Engineer: The target is the glycine cleavage system transcriptional activator from Alphaproteobacteria, or possibly one domain of it. The binder is an 87-residue minibinder.

Target sequence: MTPSLPALRAFDAAARCGSFRAAAEALSVTPTAVSHHIRGLEDQLGVKLFERAGRDVALTEDGRRLAEATSQAFGLLDEAVRSMRRSSRKVVRLAAGPIFTARWLMPRISHFWEVHPSIELEVLPSYRPGALDRNNADIVVRWGRTSEMSDQAFKLLELCPVAIASGDFVARFGPIEAPEDLLRLPLLHQRDHWGWLDWFAAMNVPVTEPLRGPIFEDANVLLRGAAEGQGVVVGWLPLIDQDLVEGRVVRLFDENIAATHGYFVENWNSRHKGKETRATMTWLLEHQ

Starting binder sequence: SLYERMERLVREAAPSGSSAEARAAFAQFRDSIDSDALHRPGHTDEEFDALERLARLFEDSPDEFLRWQAQDFLRRLERVRNGEEIG

Predicted starting complex, target first:
């Protein structure tokens, strides 16, 4: 017997929100009703769809498979319904990370509004766990390695890593003559040490001891730290071009490291998108 | 596959005791993995468990650098497993 639509919708909301309470709020029902629907769905299918994650819930492998399907199905239904509501909403929801938003989108946003004054662009946080949360946006901008992206991905921007610091930092810690010199300088790290390890590898600098220096979660904090003279960071061309032009930071070397990462839109299918969404995607592709 | 490459590299490096060979093998594995690509639909808990187990073989390495690298890899793997984008 096919699962009920209310049960599938409760499941989809819970998967999207990561919380039964948040899902209940989104659906205007009680958390008990959401839990009941999901338990009934799990019993009917003979599998667990969620597991505990502290106060919240996380999808199982079976849950991820089902959530992908329900997200697409309800996304199609929501888009169809929205397209029938003339002029009441011309909203395009863009899921993108804080670096893309701050350093690529915001400098260009006034041009977007000049070309598309009737489109309301909502930028949604994209750092949430699980790709399923981003399936509820009209456009999802991913950051990732180009070699690992599907052939259905549309590349927006290639990113080239460069070592940067403020002029004041260079004056205090100079001379900085070779990439190997950075091993003895204050380095700032985003989330782990892989960014610097990759940079040193590309520059043919052996790293034989653990890298030191603080780890920060937010690349915007890292870039501010570099501009304030707190250390050397791996910056990404062209995201730091304005900082370079304005002299807040300088490039330490003339790296010619091939772009291995970029921003992409995956799973784009224009046949299933409204005209405002398609116009926004076209704008993103033309204003790289 | 990624698992087969990692398993081969770890098996070749683990018995040597040579830090240089083990370091090169781990660096090669790290370069071949993009944690963001591991978010693709259909990636299983078993695949993540396998990568975790392989990295943990280096947690007790006499080589401080390899221990550090394994911890750093496990930190990233946990974020990927939770669906977080790194960049």
């Amino acid at each position: 017997m096919t699962p009920s639509l209310p049960a599938l919708r409760a499941f989809d909301a819970a998967a999207r929100c990561g919380s039964f309470r948040a899902a209940a709020e989104a659906l205007s029902v009680t958390p008990t009703a959401v839990s009941h629907h999901i338990r009934g769905l799990e019993d009917q299918l003979g599998v667990k769809l969620f597991e505990r994650a502290g106060r919240d819930v996380a999808l199982t492998e079976d849950g991820r498979r089902l959530a992908e399907a329900t997200s697409q199905a309800f996304g199609l239904l929501d888009e169809a319904v929205r397209s029938m509501r003339r002029s009441s909403r011309k909203v395009v929801r863009l899921a993108a990370g804080p670096i893309f938003t701050a350093r690529w989108l915001m400098p260009r946003i006034s041009h977007f509004w000049e070309v598309h004054p009737s489109i309301e662009l909502e930028v949604l946080p994209s750092y949430r766990p699980g790709a399923l949360d981003r399936n509820n946006a009209d456009i999802v901008v991913r950051w990732g390695r180009t070699s690992e992206m599907s052939d259905q991905a549309f590349k927006l921007l290639e990113l080239c890593p460069v070592a940067i610091a403020s002029g004041d930092f260079v004056a205090r810690f100079g001379p900085i003559e070779a990439p190997e010199d950075l091993l003895r300088l204050p380095l700032l790290h985003q989330r782990d040490h892989w960014g610097w390890l990759d940079w040193f590898a590309a520059m043919n600098v052996p790293v034989t001891e653990p890298l030191r220096g603080p780890i920060f979660e937010d690349a915007n904090v890292l870039l501010r730290g570099a501009a304030e003279g707190q250390g050397v960071v791996v910056g990404w061309l062209p995201l730091i071009d304005q900082d370079l032009v304005e002299g807040r930071v300088v490039r330490l070397f003339d790296e010619n490291i091939a772009a291995t990462h970029g921003y992409f839109v995956e799973n784009w299918n224009s046949r299933h998108k409204g005209k405002e969404t398609r116009a926004t995607m076209t704008w993103l592709l033309e204003h790289q | 596959s990624l698992y087969e490459r990692m398993e081969r590299l770890v098996r070749e490096a683990a018995p040597s005791g040579s830090s240089a060979e083990a370091r090169a093998a781990f660096a090669q594995f790290r370069d071949s993995i993009d944690s963001d690509a591991l978010h693709r639909p259909g990636h299983t808990d078993e695949e993540f468990d396998a990568l975790e187990r392989l990295a943990r073989l280096f947690e007790d390495s006499p080589d401080e650098f390899l221990r550090w690298q394994a911890q750093d890899f496990l930190r990233r793997l946990e974020r990927v497993r939770n669906g977080e984008e790194i960049g």

What site does the binder cover?

Analyst: Its fifth helix lies across target residues R191 to L197 and the target loop from V207 to L211, while its third helix reaches the target's W143. Every structure and binding outcome here is computed rather than measured. Each candidate is compared with the reference, meaning the best design so far.

Engineer: If the binder carries the mutation F65Y, does it lose grip on the target?

Analyst: No, its predicted grip stays about the same. F65, in helix 5, rests against the target loop at V207, T208, E209 and P210. Tyrosine keeps the aromatic ring and most of that contact, though the pose shifts and P210 drops away. The starting design remains the reference.

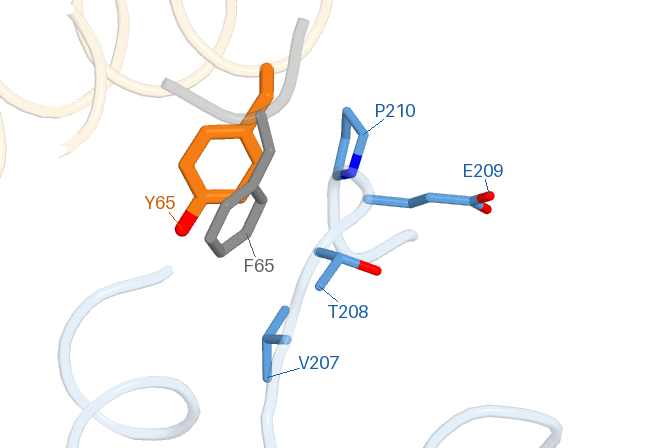
F65Y beside target V207, T208, E209 and P210, with the old side chain gray, the new one orange and target residues blue. The close-ups each come from a single predicted structure, whose polar contacts are dashed; the discussion ignores those that don't recur across predictions.

Engineer: Is the G87L candidate predicted to bind more strongly?

Analyst: No, it appears comparable. The glycine ending the binder's tail only grazes target W143 and Y263. Leucine settles against target W143 and W236, and binder I86 also meets W143 in the shifted pose. Binder E84 loses its salt bridge to target R191, however, which may offset the added hydrophobic contact. The mutation is not kept.

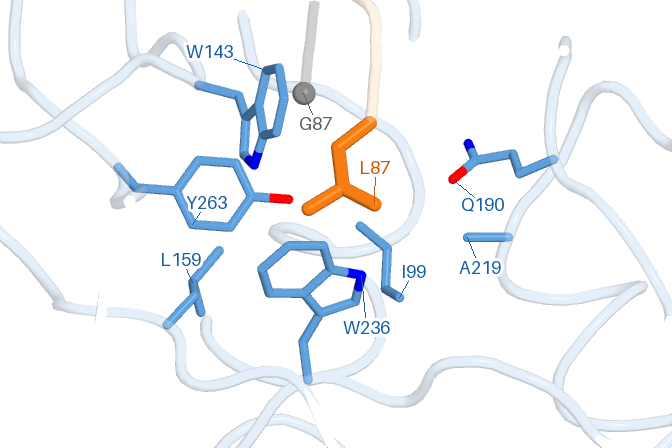
G87L among target residues including W143, W236 and Y263.

Engineer: Is binding worse or better with R76K?

Analyst: Worse, by prediction. R76, in helix 5, forms a salt bridge with target D192 and leans on target W194. Lysine still touches W194, but the bridge disappears and the pose shifts. Both are positive, so arginine's longer reach and broader charged group probably matter here. R76 stays.

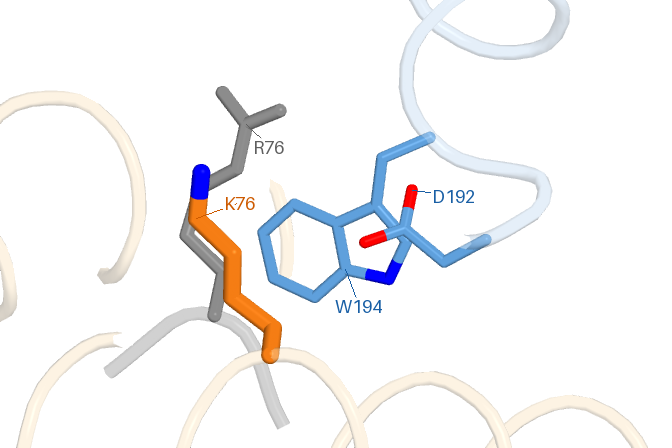
R76K with target D192 and W194.

Engineer: What does D34Q do to the strength of the complex?

Analyst: Nothing notable in the model. D34, in helix 3, only brushes target E148. Glutamine gains a hydrogen bond to target D198, while the salt bridge between binder E84 and target R191 is lost. The changes may cancel, and the reference stands.

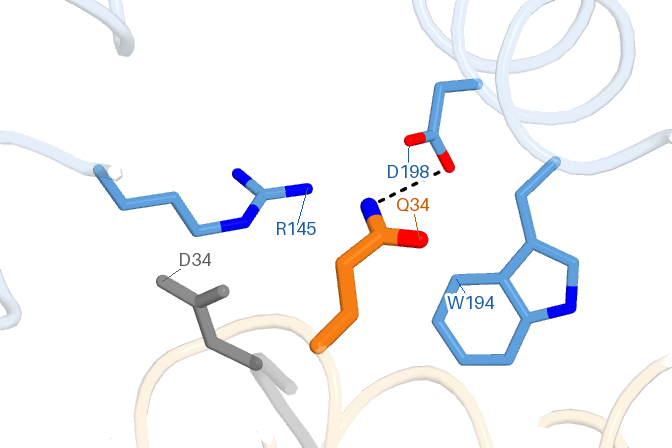
D34Q near target R145, W194 and D198, with the old binder laid onto the new pose.

Engineer: Would W68L loosen the binder's grip?

Analyst: Yes, its grip is expected to loosen. W68, in helix 5, spans target H193, L197, P210 and L211, and of those leucine reaches only P210. The pose shifts, and a new salt bridge from binder E64 to target R212 does not make up the difference. A smaller hydrophobic side chain seems unable to cover this patch, so tryptophan stays.

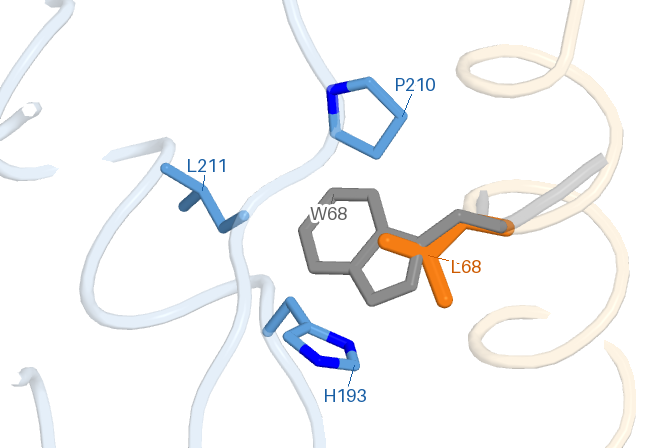
W68L near target H193, P210 and L211, with the old binder overlaid on the new pose.

Engineer: Is the R79Y candidate predicted to bind more strongly?

Analyst: Yes, it appears to bind more strongly. R79, in helix 5, has a salt bridge to target E217 but also sits against the like-charged target R191. Tyrosine gives up the bridge, stays against R191 and hydrogen-bonds to its backbone. Relief of charge repulsion is a plausible reason for the gain. The pose also shifts: binder E84 trades its bridge to R191 for contact with target Y127, and binder E85 makes a backbone hydrogen bond with target S126. This candidate becomes the reference.

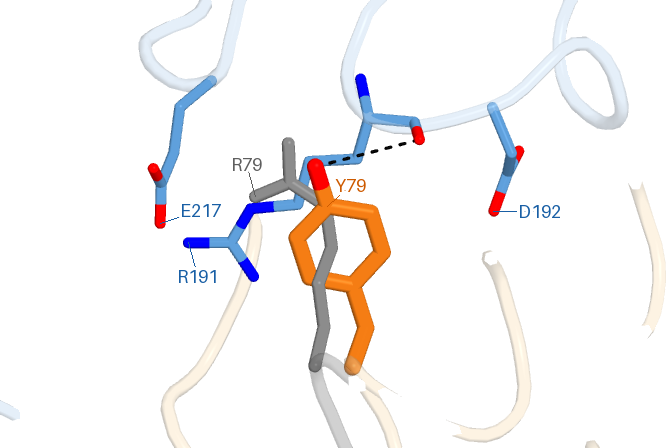
R79Y near target R191, D192 and E217, with the old binder laid onto the new pose.

Engineer: With Y79 in place, is binding worse or better with G87L?

Analyst: Neither; predicted binding is essentially unchanged. In this reference, the backbone of G87 already hydrogen-bonds to target I99, F100 and Y263. Leucine keeps those bonds and adds contact with target I99, W143, W236 and Y263. But the pose shifts, and the tail exchanges contacts along target S126 to R128 for salt bridges to target R142 and R191. That looks like an even trade, and glycine stays.

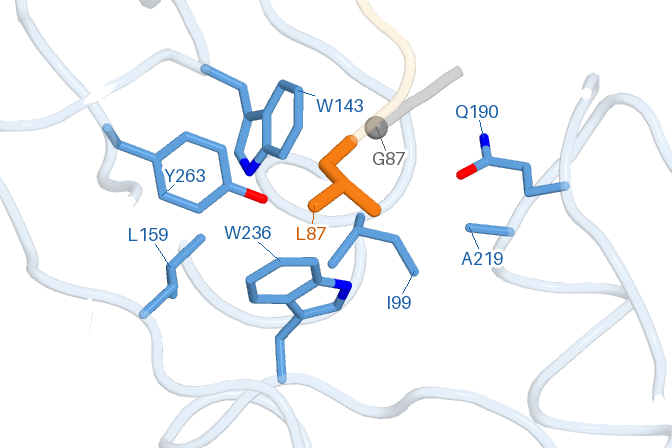
G87L among target residues including I99, W143, W236 and Y263.

Engineer: What does E85R do to the strength of the complex?

Analyst: It weakens the modelled complex. E85, in the tail, lies along target S126, Y127 and R128, with hydrogen bonds to the backbones of S126 and W143. Arginine loses all of this and, in a shifted pose, ends up near the like-charged target R55. A positive side chain probably fits poorly beside R128. The mutation is dropped.

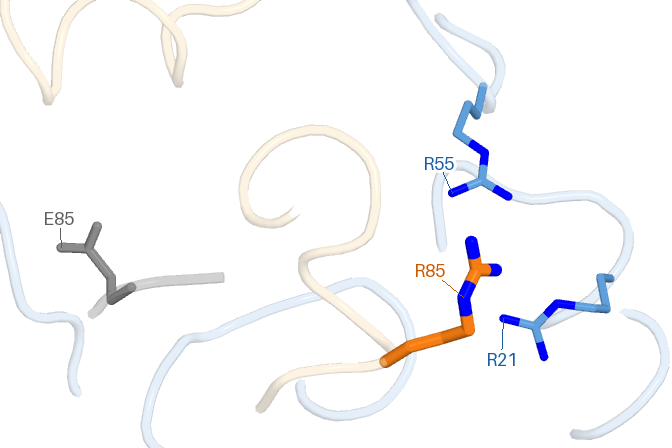
E85R with target R21 and R55, the old binder overlaid on the new pose.

Engineer: If the binder carries I33R, does it lose grip?

Analyst: No, its predicted grip tightens. I33, in helix 3, touches target W194, whereas the arginine has no lasting target contact, so its own contacts don't explain the gain. The pose shifts, though. Binder S35 now hydrogen-bonds to target R145, and binder D36 gains a salt bridge to R145 and a hydrogen bond to target S147. These may outweigh the losses, which include binder D34's bridge to R145. I33R joins R79Y in the reference.

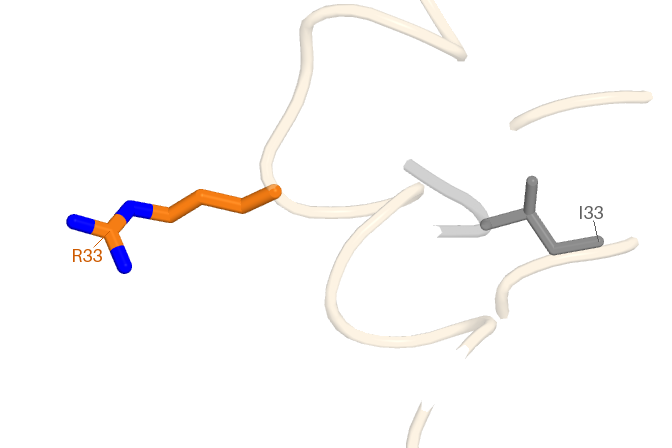
I33R with the old binder laid onto the new pose and no target residue close enough to draw.

Engineer: On this new reference, is E85R predicted to bind more strongly?

Analyst: No, it is predicted to bind more weakly. Here binder E85 has salt bridges to target R128 and R142, besides lying against target S126 and Y127. Arginine holds no steady contact, and the pose shifts. Reversing the charge likely turns attraction into repulsion. E85 stays.

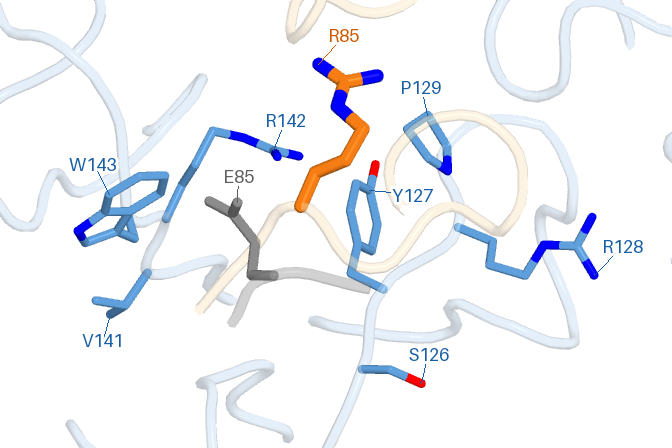
E85R near target residues including S126, Y127, R128 and R142.

Engineer: Is binding worse or better with E85K?

Analyst: Far worse, in the prediction. Lysine also forfeits the bridges to target R128 and R142 and finds no stable partner, while neighbouring binder E84 leaves target Y127. Both positive replacements fare badly, which points to charge, although the contacts don't show why lysine costs more. The reference is unchanged.

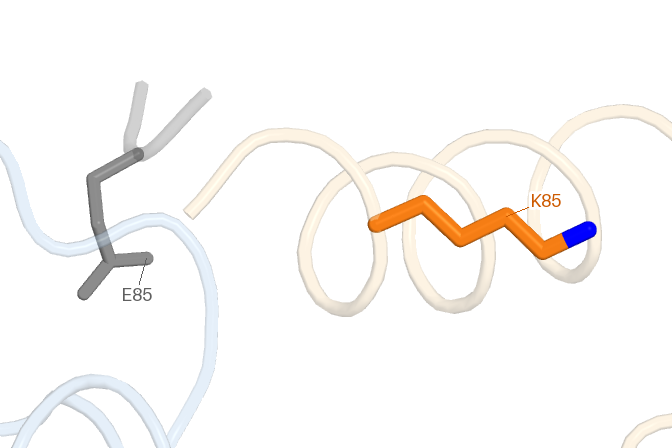
E85K with the old binder overlaid on the new pose and no target residue near enough to draw.

Engineer: What does F65Y do to the strength of the complex now?

Analyst: It is predicted to weaken it. Tyrosine keeps phenylalanine's contacts from target V207 to P210 and even adds a hydrogen bond to the V207 backbone, so the local contacts don't explain the result. Elsewhere some contacts form, but binder H39 loses its hydrogen bond to target R128 and binder E84 leaves target Y127. A mutation that is neutral in one design can evidently be costly in a close relative. F65 stays.

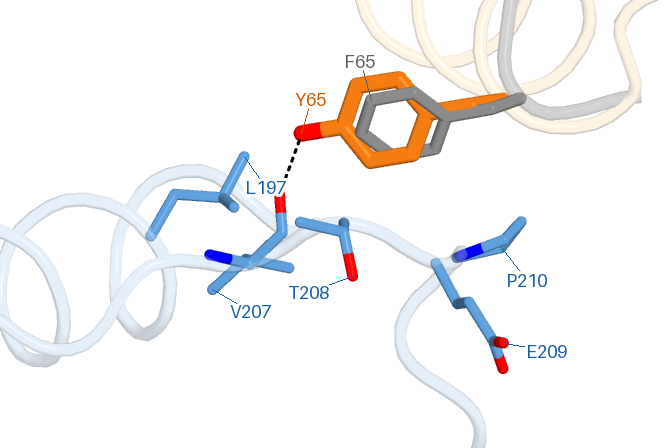
F65Y with target L197, V207, T208, E209 and P210.

Engineer: Would the E47Q candidate lose grip on the target?

Analyst: Yes, its computed grip loosens. Position 47 is in helix 4, and neither glutamate nor glutamine keeps contact with the target. Elsewhere, binder S35, H39 and R40 lose contacts with target R145, E148 and S147, respectively. The effect may be indirect, but how removing this charge would cause it is unclear. The mutation is not kept.

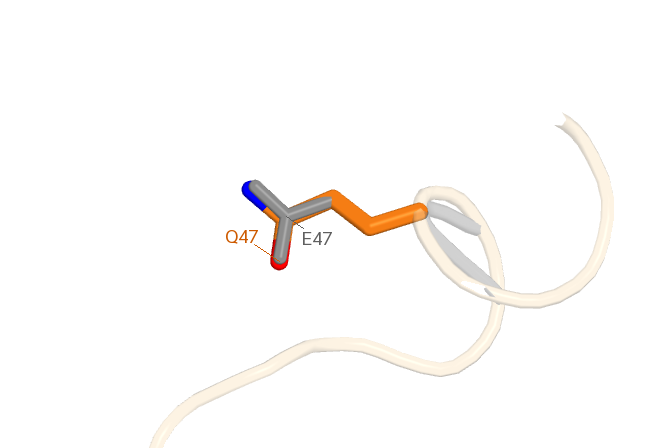
E47Q with the old binder laid onto the new pose and no target residue within drawing range.

Engineer: Is the W68H candidate predicted to bind more strongly?

Analyst: No, it is predicted to bind far more weakly. Like leucine, histidine retains target P210 but loses H193, L197 and L211. Binder S35 and D36 also lose their polar links to target R145 and S147. Tryptophan's broad surface seems to be what this patch needs, and histidine is both smaller and more polar. W68 stays.

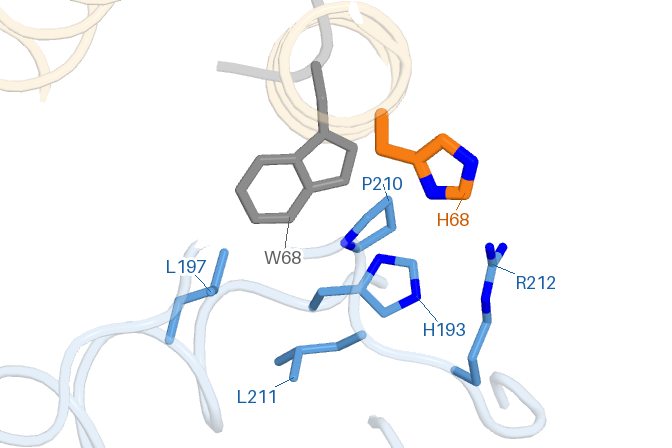
W68H with target H193, L197, P210, L211 and R212.

Engineer: Which design is best overall?

Analyst: The one carrying I33R and R79Y. It is predicted to bind far better than the start, and its interface is modelled with confidence.

Final sequence: SLYERMERLVREAAPSGSSAEARAAFAQFRDSRDSDALHRPGHTDEEFDALERLARLFEDSPDEFLRWQAQDFLRRLEYVRNGEEIG

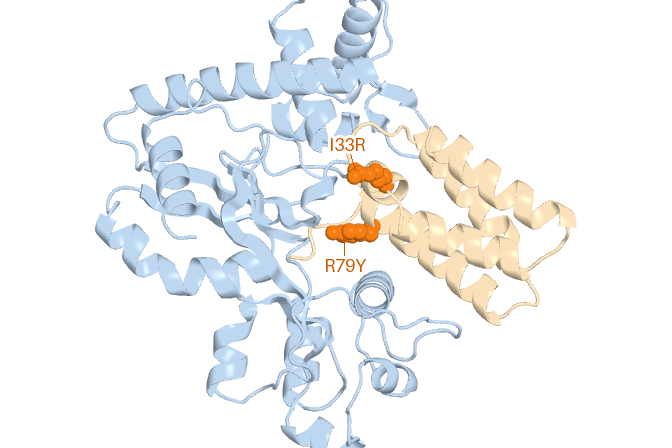
The whole final complex, with the target pale blue, the binder pale orange and the I33R and R79Y side chains as orange spheres.

Engineer: So what does this target want from a binder?

Analyst: In helix 5, the predictions favor tryptophan at 68 to span target H193, L197, P210 and L211, and arginine at 76 to reach target D192. They prefer uncharged tyrosine to arginine at 79, beside target R191, and phenylalanine at 65 does at least as well as tyrosine against the target's V207 to P210 loop.

In the tail, they favor glutamate at 85, facing target R128 and R142. Glycine suffices at 87, where the backbone makes the hydrogen bonds. Arginine is preferred to isoleucine at 33, possibly because binder S35 and D36 can then engage target R145 and S147.

They argue against a positive charge at 85, a smaller side chain at 68, lysine at 76 and glutamine at 47. They also caution against judging a mutation by its own new contacts, since those can come with losses elsewhere in the interface.